# Side-chain substitutions in a nanobody against a cupin barrel protein

The target is a Cupin 2 conserved barrel domain-containing protein from Hymenobacteraceae.

Target sequence: MKMNIPEQLEFKDDKPATLQLKNTDKQHTIVIGLKKGQILKKHFSATPALLIVLKGLIAFEMEGTTTQVAALNTFDIPPTIPHEVTGVEESIFLLIKDKA

Starting nanobody (VHH, 125 residues): QVQLVESGGGLVQAGGSLRLACIASGRTFSIVLMAWFRQAPGKEREFVAAINWRSGRTYYGESVKGRFTISRDNAKNTVYLQMNRLKPEDTAVYFCAANVAGEDSDDEGALTLFWGQGTQVTVSS

Here is the predicted structure of the unmutated complex.
């Protein structure tokens, strides 16, 4: 079934926008939307995750190092390491998380 | 929004055991995952163990696998770390941590990590 991410994703002033795309026994895929300057606050995953930027530019911070990730670029998020994401500009990205 | 208070640290001889506890308060219904991290002097904070709050699935760091057991008591909003066969290299401040979902989110996409103040574990040789 078709889903239009921009139509379904509601950007918010006080927190990141989120939209679940797929949530099965084996994987969880979530869309995150950030307004310019918004932060997906520091957290970690118990399992590996893949971040894929669909629109905009984000700053990925992990262990004191910041990596900027532009649209159509990806970042492999290691398990168990706290990280945060800041929207350098209005951004939309996917988080694809293993559930193993 | 969530407060975490650790207890159970102390001094123990190598080969001994300790049991840590962490009591969560506040918006505890929104907790997705509870974990223990540790930080030894001069080292980075290191993952020890985690437990998914809903499913009970557990995860362990390689250095503690087989020796430490994480468990939970949802009724008491408490996570435990049973530490057996302790070694001097397990000496560290142990921090309770929680991934907490936002008010109108039930998933792991918009999580915030909260930390306790830590409890000292010292393993003498």
């Amino acid at each position: 079934m078709k889903m239009n991410i921009p139509e379904q994703l509601e950007f918010k002033d006080d927190k990141p926008a989120t939209l679940q795309l797929k949530n099965t026994d084996k994987q969880h895929t979530i869309v995150i939307g950030l307004k310019k300057g918004q932060i997906l606050k520091k957290h970690f995953s118990a399992t590996p995750a893949l971040l894929i930027v669909l629109k905009g530019l984000i700053a990925f911070e992990m262990e004191g190092t910041t990596t900027q990730v532009a649209a159509l670029n990806t970042f492999d998020i290691p398990p168990t390491i706290p990280h945060e994401v800041t929207g350098v500009e209005e951004s939309i990205f996917l988080l694809i998380k293993d559930k193993a | 929004q969530v407060q975490l208070v650790e207890s159970g640290g102390g001094l123990v001889q190598a080969g001994g055991s300790l049991r840590l506890a962490c009591i969560a308060s506040g918006r505890t219904f929104s907790i997705v995952l509870m974990a223990w991290f540790r930080q030894a002097p001069g080292k980075e904070r290191e993952f020890v163990a985690a437990i998914n709050w809903r499913s009970g699935r557990t995860y362990y760091g390689e250095s503690v696998k087989g020796r430490f057991t994480i468990s939970r008591d949802n009724a008491k909003n408490t996570v435990y770390l049973q530490m057996n066969r302790l070694k001097p290299e397990d000496t560290a401040v142990y921090f309770c941590a929680a991934n907490v979902a936002g008010e109108d989110s039930d998933d792991e996409g918009a999580l915030t990590l909260f930390w306790g103040q830590g409890t000292q574990v010292t393993v003498s040789s």

The site includes the target's K41 to F44 loop, with T80 and P82 nearby. It extends to loop residues K15 and P16 and strand residues such as T18 and I30. The binder meets it with all three CDRs and part of its framework.

Numbering runs sequentially along each chain, without an antibody scheme. All structures and outcomes here are computed from models of the interface rather than measured.

## G109S/L113R

Both substitutions are in CDR3. Binder G109 grazes target T18, I30, I32, L40 and K97. Binder L113 rests against target H43, F44 and P82 and makes a backbone-to-backbone hydrogen bond with K42.

With G109S/L113R, the binder is predicted to bind far less tightly. No reliable complex emerges, and the starting design stays. Arginine may suit the leucine's largely nonpolar surroundings poorly, but either substitution could be responsible.

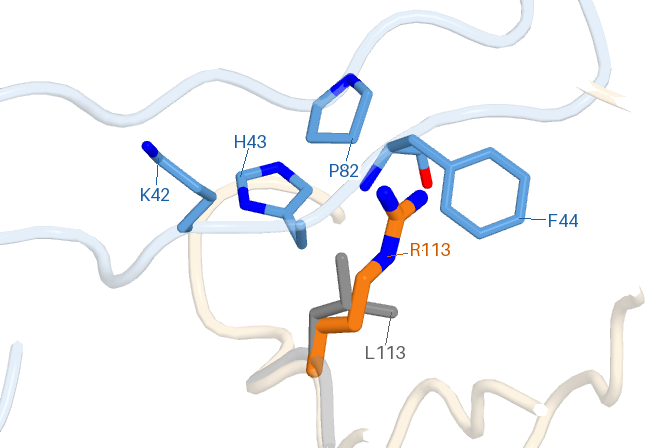
L113R laid onto the earlier pose, with the old side chain gray, the new one orange, and target K42, H43, F44 and P82 blue. These views use one predicted model apiece and draw its polar contacts as dashes; the description keeps to bonds found in a majority of the models.

## N99D

Binder N99, in CDR3, lies against target F44 and hydrogen bonds to its backbone.

Here's the takeaway for N99D: predicted binding deteriorates sharply. The mutant has no dependable pose. Aspartate keeps the shape but trades the amide's hydrogen bond donor for a charge, which plausibly breaks that bond.

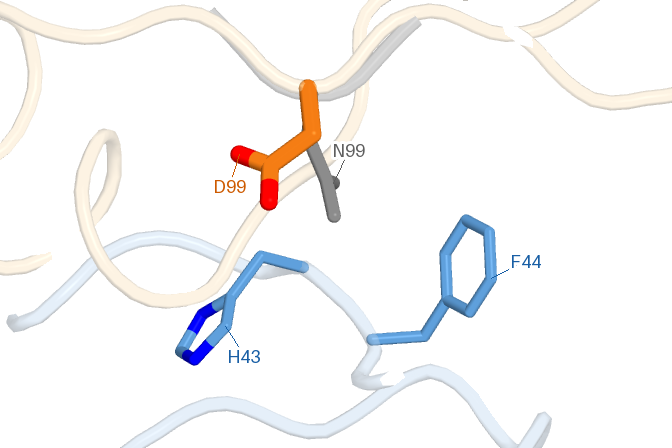
N99D laid onto the earlier pose, beside target H43 and F44.

## L113V

This shortens the binder leucine that contacts target H43, F44 and P82.

Swapping in L113V is expected to leave a far weaker binder, and the model cannot place it with confidence. Being hydrophobic is apparently insufficient here: the shorter, beta-branched valine may lack the reach or shape.

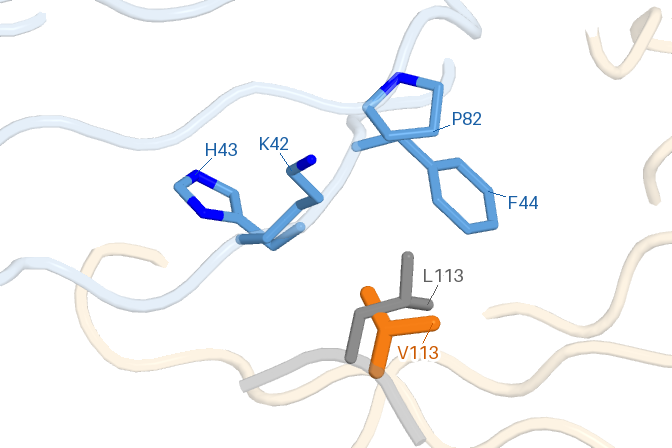
L113V with target K42, H43, F44 and P82.

## R57T/N99K

Binder R57, in CDR2, only brushes target K99 and A100, while binder N99 bonds to the backbone of target F44.

When R57T/N99K is applied, modelled binding weakens greatly, with no convincing pose. Lysine is probably too long to reproduce the asparagine's bond, though its effect cannot be separated from that of R57T.

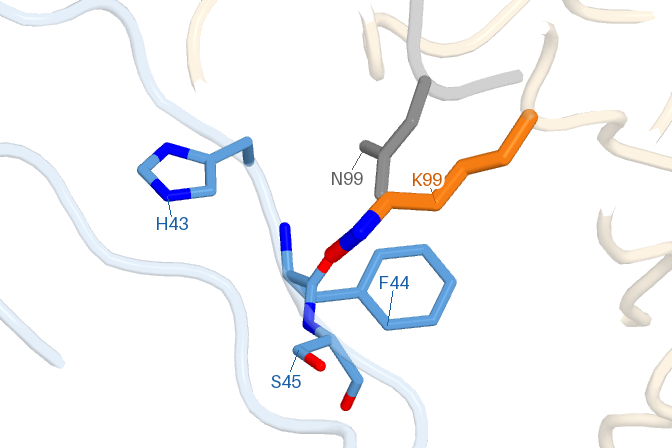
N99K with target H43, F44 and S45.

## T112E

Binder T112, in CDR3, sits against target K41.

With T112E, the binder is predicted to bind more tightly, making this the best design so far. Glutamate keeps the packing and adds a salt bridge to K41. That pairing seems to outweigh the loss of a bridge between binder D104 and target K12.

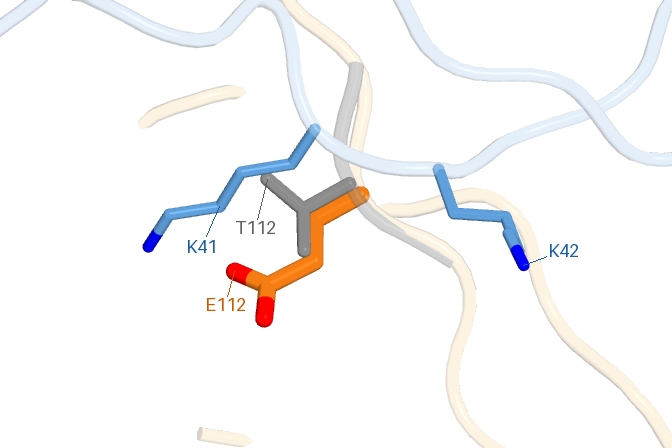
T112E with target K41 and K42.

## L111V

Next door in CDR3, binder L111 contacts target H43.

The takeaway for L111V is that predicted binding holds about steady. Valine still reaches H43, suggesting that leucine's extra length adds little. The best design so far keeps L111.

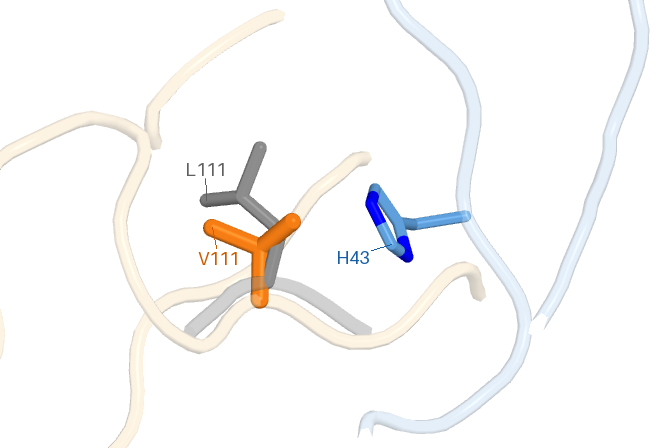
L111V with target H43.

## A110L

Binder A110, in CDR3, makes only glancing contact with target T18 and L40.

Swapping in A110L is expected to give a stronger binder. Leucine settles against target P16 and T18, probably covering nonpolar surface beyond alanine's reach. It joins T112E in the best design so far.

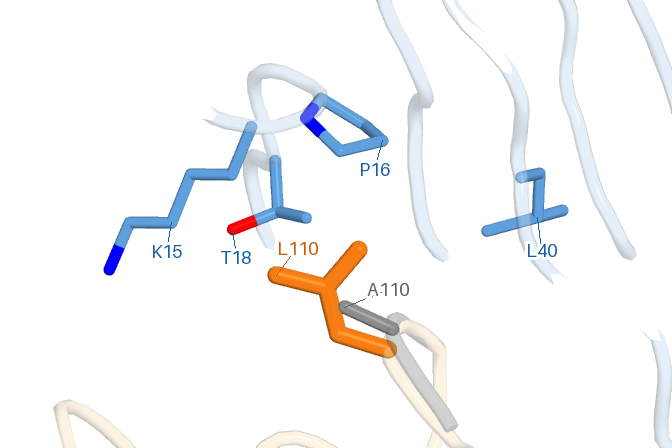
A110L with target K15, P16, T18 and L40.

## L33A/D104E

Binder L33, in CDR1, leans on target F44. Binder D104, in CDR3, lies against target K15 and forms a salt bridge with it.

When L33A/D104E is applied, computed binding weakens greatly. A33 has no stable target contact, while E104 keeps the bridge. Binder A50 now meets F44, and binder E108 loses a backbone hydrogen bond to target K97. Lost leucine packing is a plausible cause, but neither substitution is isolated.

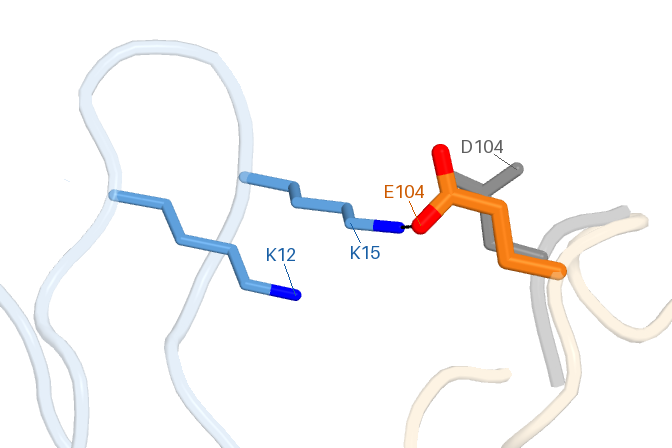
D104E with target K12 and K15.

## A35V/D104E

The same substitution opposite target K15 now accompanies one at binder A35, a CDR1 residue touching target F44.

With A35V/D104E, the binder is predicted to bind far less tightly. Both the F44 contact and the K15 bridge persist, but binder R57 loses target A100, and binder Y59 loses target T47. Valine may crowd F44 and shift the binder, although D104E could also contribute.

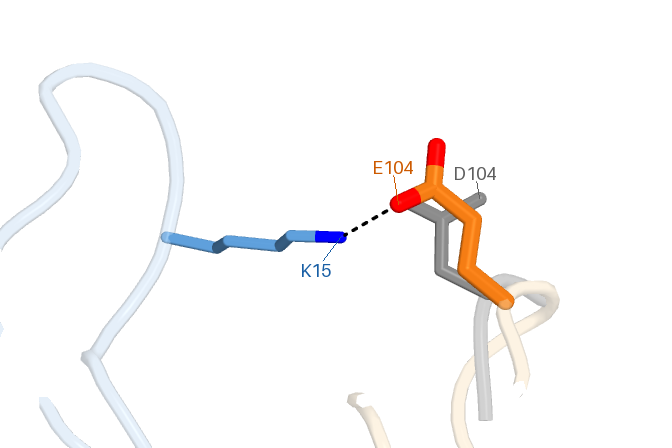
D104E with target K15.

## R57I

In the best design so far, binder R57 rests on target A100 and hydrogen bonds to its backbone.

Here's the takeaway for R57I: modelled binding is about unchanged, and R57 stays. Isoleucine keeps the packing without the bond, and binder Y59 loses target T47. Those lost contacts seem to matter little.

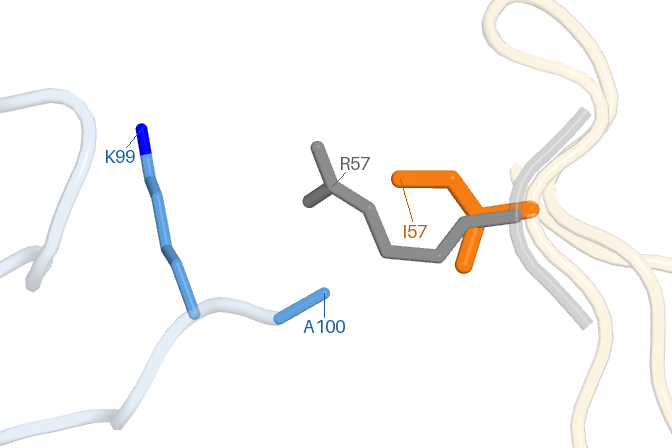
R57I with target K99 and A100.

## E112K

This reverses the charge of binder E112, the salt bridge partner of target K41.

Swapping in E112K is expected to leave a far weaker binder. Two positive charges now sit close together, and the CDR2 contacts with target A100 and T47 disappear. Taken with T112E, this points to charge complementarity as the main need here.

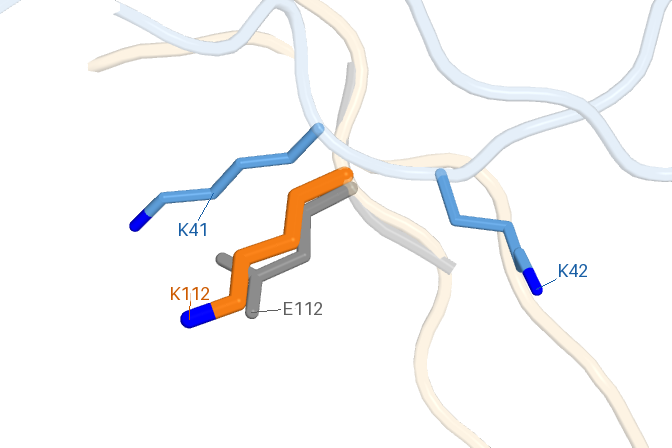
E112K with target K41 and K42.

## L113D

Aspartate replaces the binder leucine that sits against target H43, F44 and P82.

When L113D is applied, predicted binding falls steeply. D113 still touches H43 and F44 and hydrogen bonds to the F44 backbone, while binder A97 and W115 also reach F44. However, the contact with target P82, the backbone bond to K42 and binder R57's hold on target A100 are gone. The new contacts probably cannot repay those losses and the cost of burying a charge.

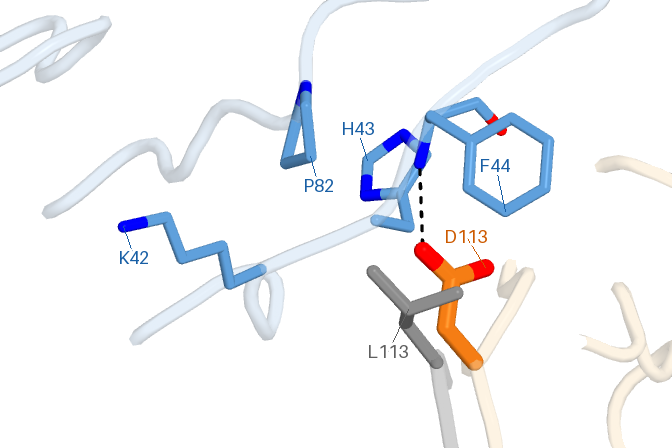
L113D with target K42, H43, F44 and P82.

## L110M

Binder L110 covers target P16 and T18.

With L110M, the binder is predicted to bind less tightly. Methionine touches target K15 and P16 but leaves T18. Branched leucine may fit this patch better than a flexible, unbranched chain.

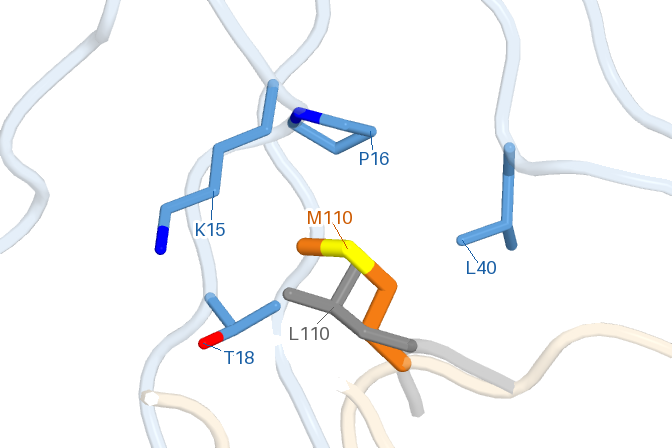
L110M with target K15, P16, T18 and L40.

## E112R/L113Q

Binder E112 pairs with target K41, and binder L113 engages target K42 through F44 and P82.

The takeaway for E112R/L113Q is a large drop in predicted binding, with no trustworthy pose. Repulsion from K41 and a polar amide in leucine's place are both plausible causes, in line with the earlier single substitutions.

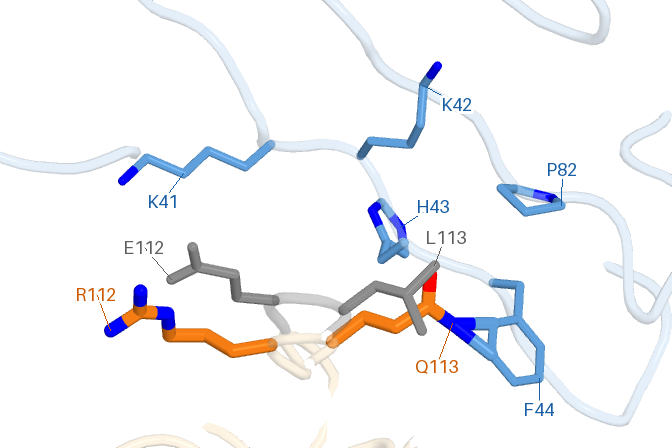
E112R/L113Q with target K41, K42, H43, F44 and P82.

## L33S

A small polar residue replaces binder L33 beside target F44.

Swapping in L33S is expected to give a weaker binder. Serine hardly reaches F44, and a new contact between binder A50 and F44 apparently fails to compensate. The position seems to need nonpolar bulk.

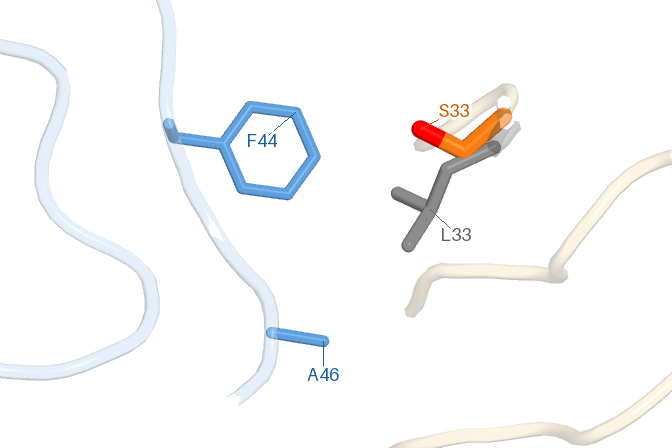
L33S with target F44 and A46.

## A35N/G109R

Binder A35 touches target F44, while binder G109 skims target I30, I32, L40 and K97.

When A35N/G109R is applied, modelled binding weakens greatly. The binder adopts a different pose, in which N35 contacts and hydrogen bonds to target T80 and R109 has no consistent partner. Either larger side chain may be incompatible with the previous arrangement.

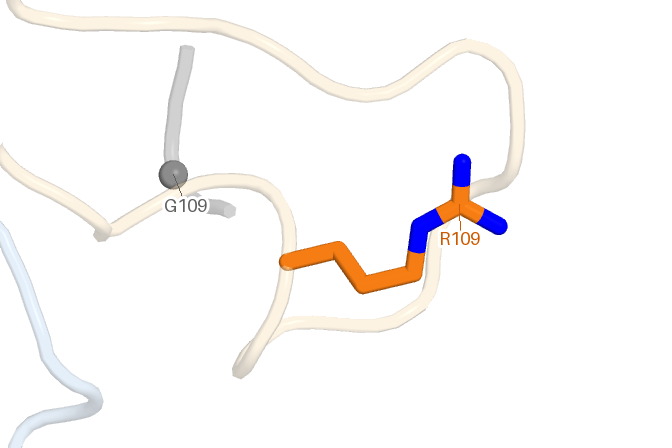
G109R with the old binder laid onto the new pose and no target residue near enough to draw.

## G109N/L111V

Binder G109 sits at the edge of contact with target I30 and its neighbors, and binder L111 touches target H43.

With G109N/L111V, the binder is predicted to bind more tightly, and both substitutions enter the best design so far. N109 packs against I30, V111 keeps H43, and binder L110 gains target K15. Binder F37 loses target P82, and binder E108 loses its backbone bond to target K97. Since L111V alone is neutral in an earlier background, G109N is the likelier source of the gain, perhaps by filling space that glycine leaves empty.

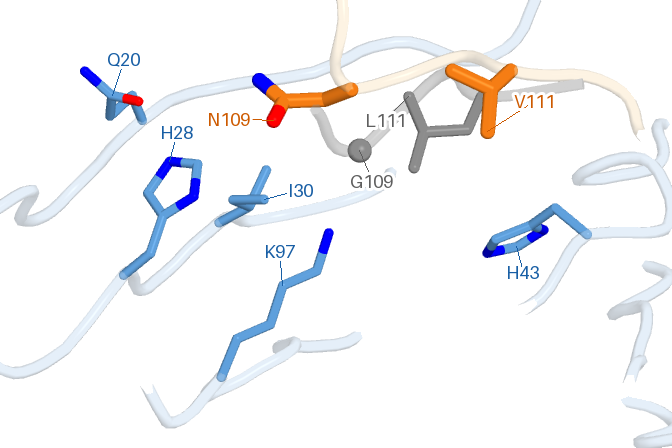
G109N/L111V with target Q20, H28, I30, H43 and K97.

## A35L

This enlarges the methyl side chain that binder A35 presents to target F44.

Here's the takeaway for A35L: predicted binding deteriorates severely. Leucine still touches F44, so the contacts alone do not explain the drop. Crowding is a reasonable guess and also fits the valine and asparagine mutants.

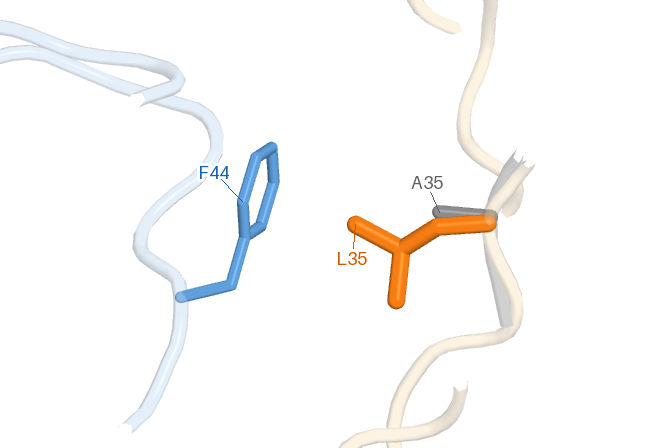
A35L with target F44.

## A35V/V111Y

Binder A35 and V111 contact target F44 and H43, respectively.

Swapping in A35V/V111Y is expected to leave a far weaker binder. Both contacts survive, but binder F37 trades target F44 for P82. Binder D107 gives up its hydrogen bond to target T18 for packing and a salt bridge with K15. Extra bulk at position 35 may again disturb the fit, though tyrosine's share is unknown.

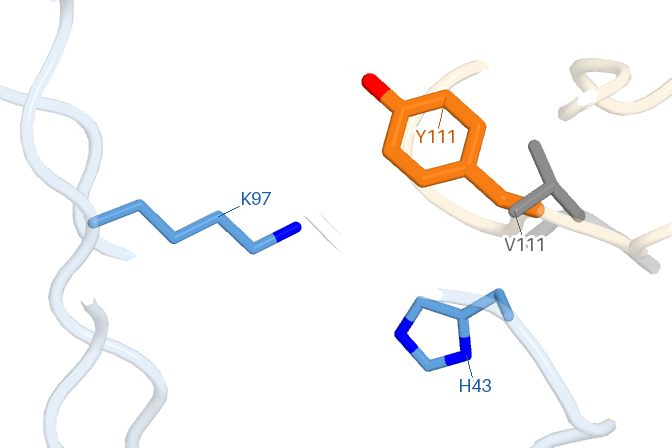
V111Y with target H43 and K97.

## What this target wants from a binder

The best design overall carries G109N/A110L/L111V/T112E. It is predicted to bind far better than the start, and its interface is modelled with confidence.

Final sequence: QVQLVESGGGLVQAGGSLRLACIASGRTFSIVLMAWFRQAPGKEREFVAAINWRSGRTYYGESVKGRFTISRDNAKNTVYLQMNRLKPEDTAVYFCAANVAGEDSDDENLVELFWGQGTQVTVSS

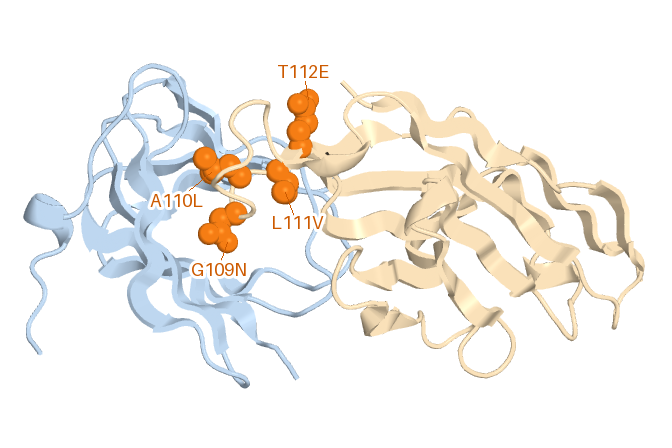
The final complex, with the target pale blue, the binder pale orange and side chains that differ from the start as orange spheres.

The predictions favor a close-fitting pocket around target F44, built from binder L33, A35, F37, F47, N99 and L113. That means nonpolar bulk at 33, a small alanine at 35, a neutral amide at 99 and leucine at 113. The two framework phenylalanines are untested.

Along the binder's CDR3, they favor a negative charge at 112 opposite target K41, leucine at 110 over target P16 and T18, and probably asparagine at 109 against target I30. Binder position 111 accepts leucine or valine, and 57 accepts arginine or isoleucine.

They argue against shrinking binder residue 33, enlarging 35, placing a charge at 99, putting a positive charge at 112, or replacing L113 with a shorter or polar side chain.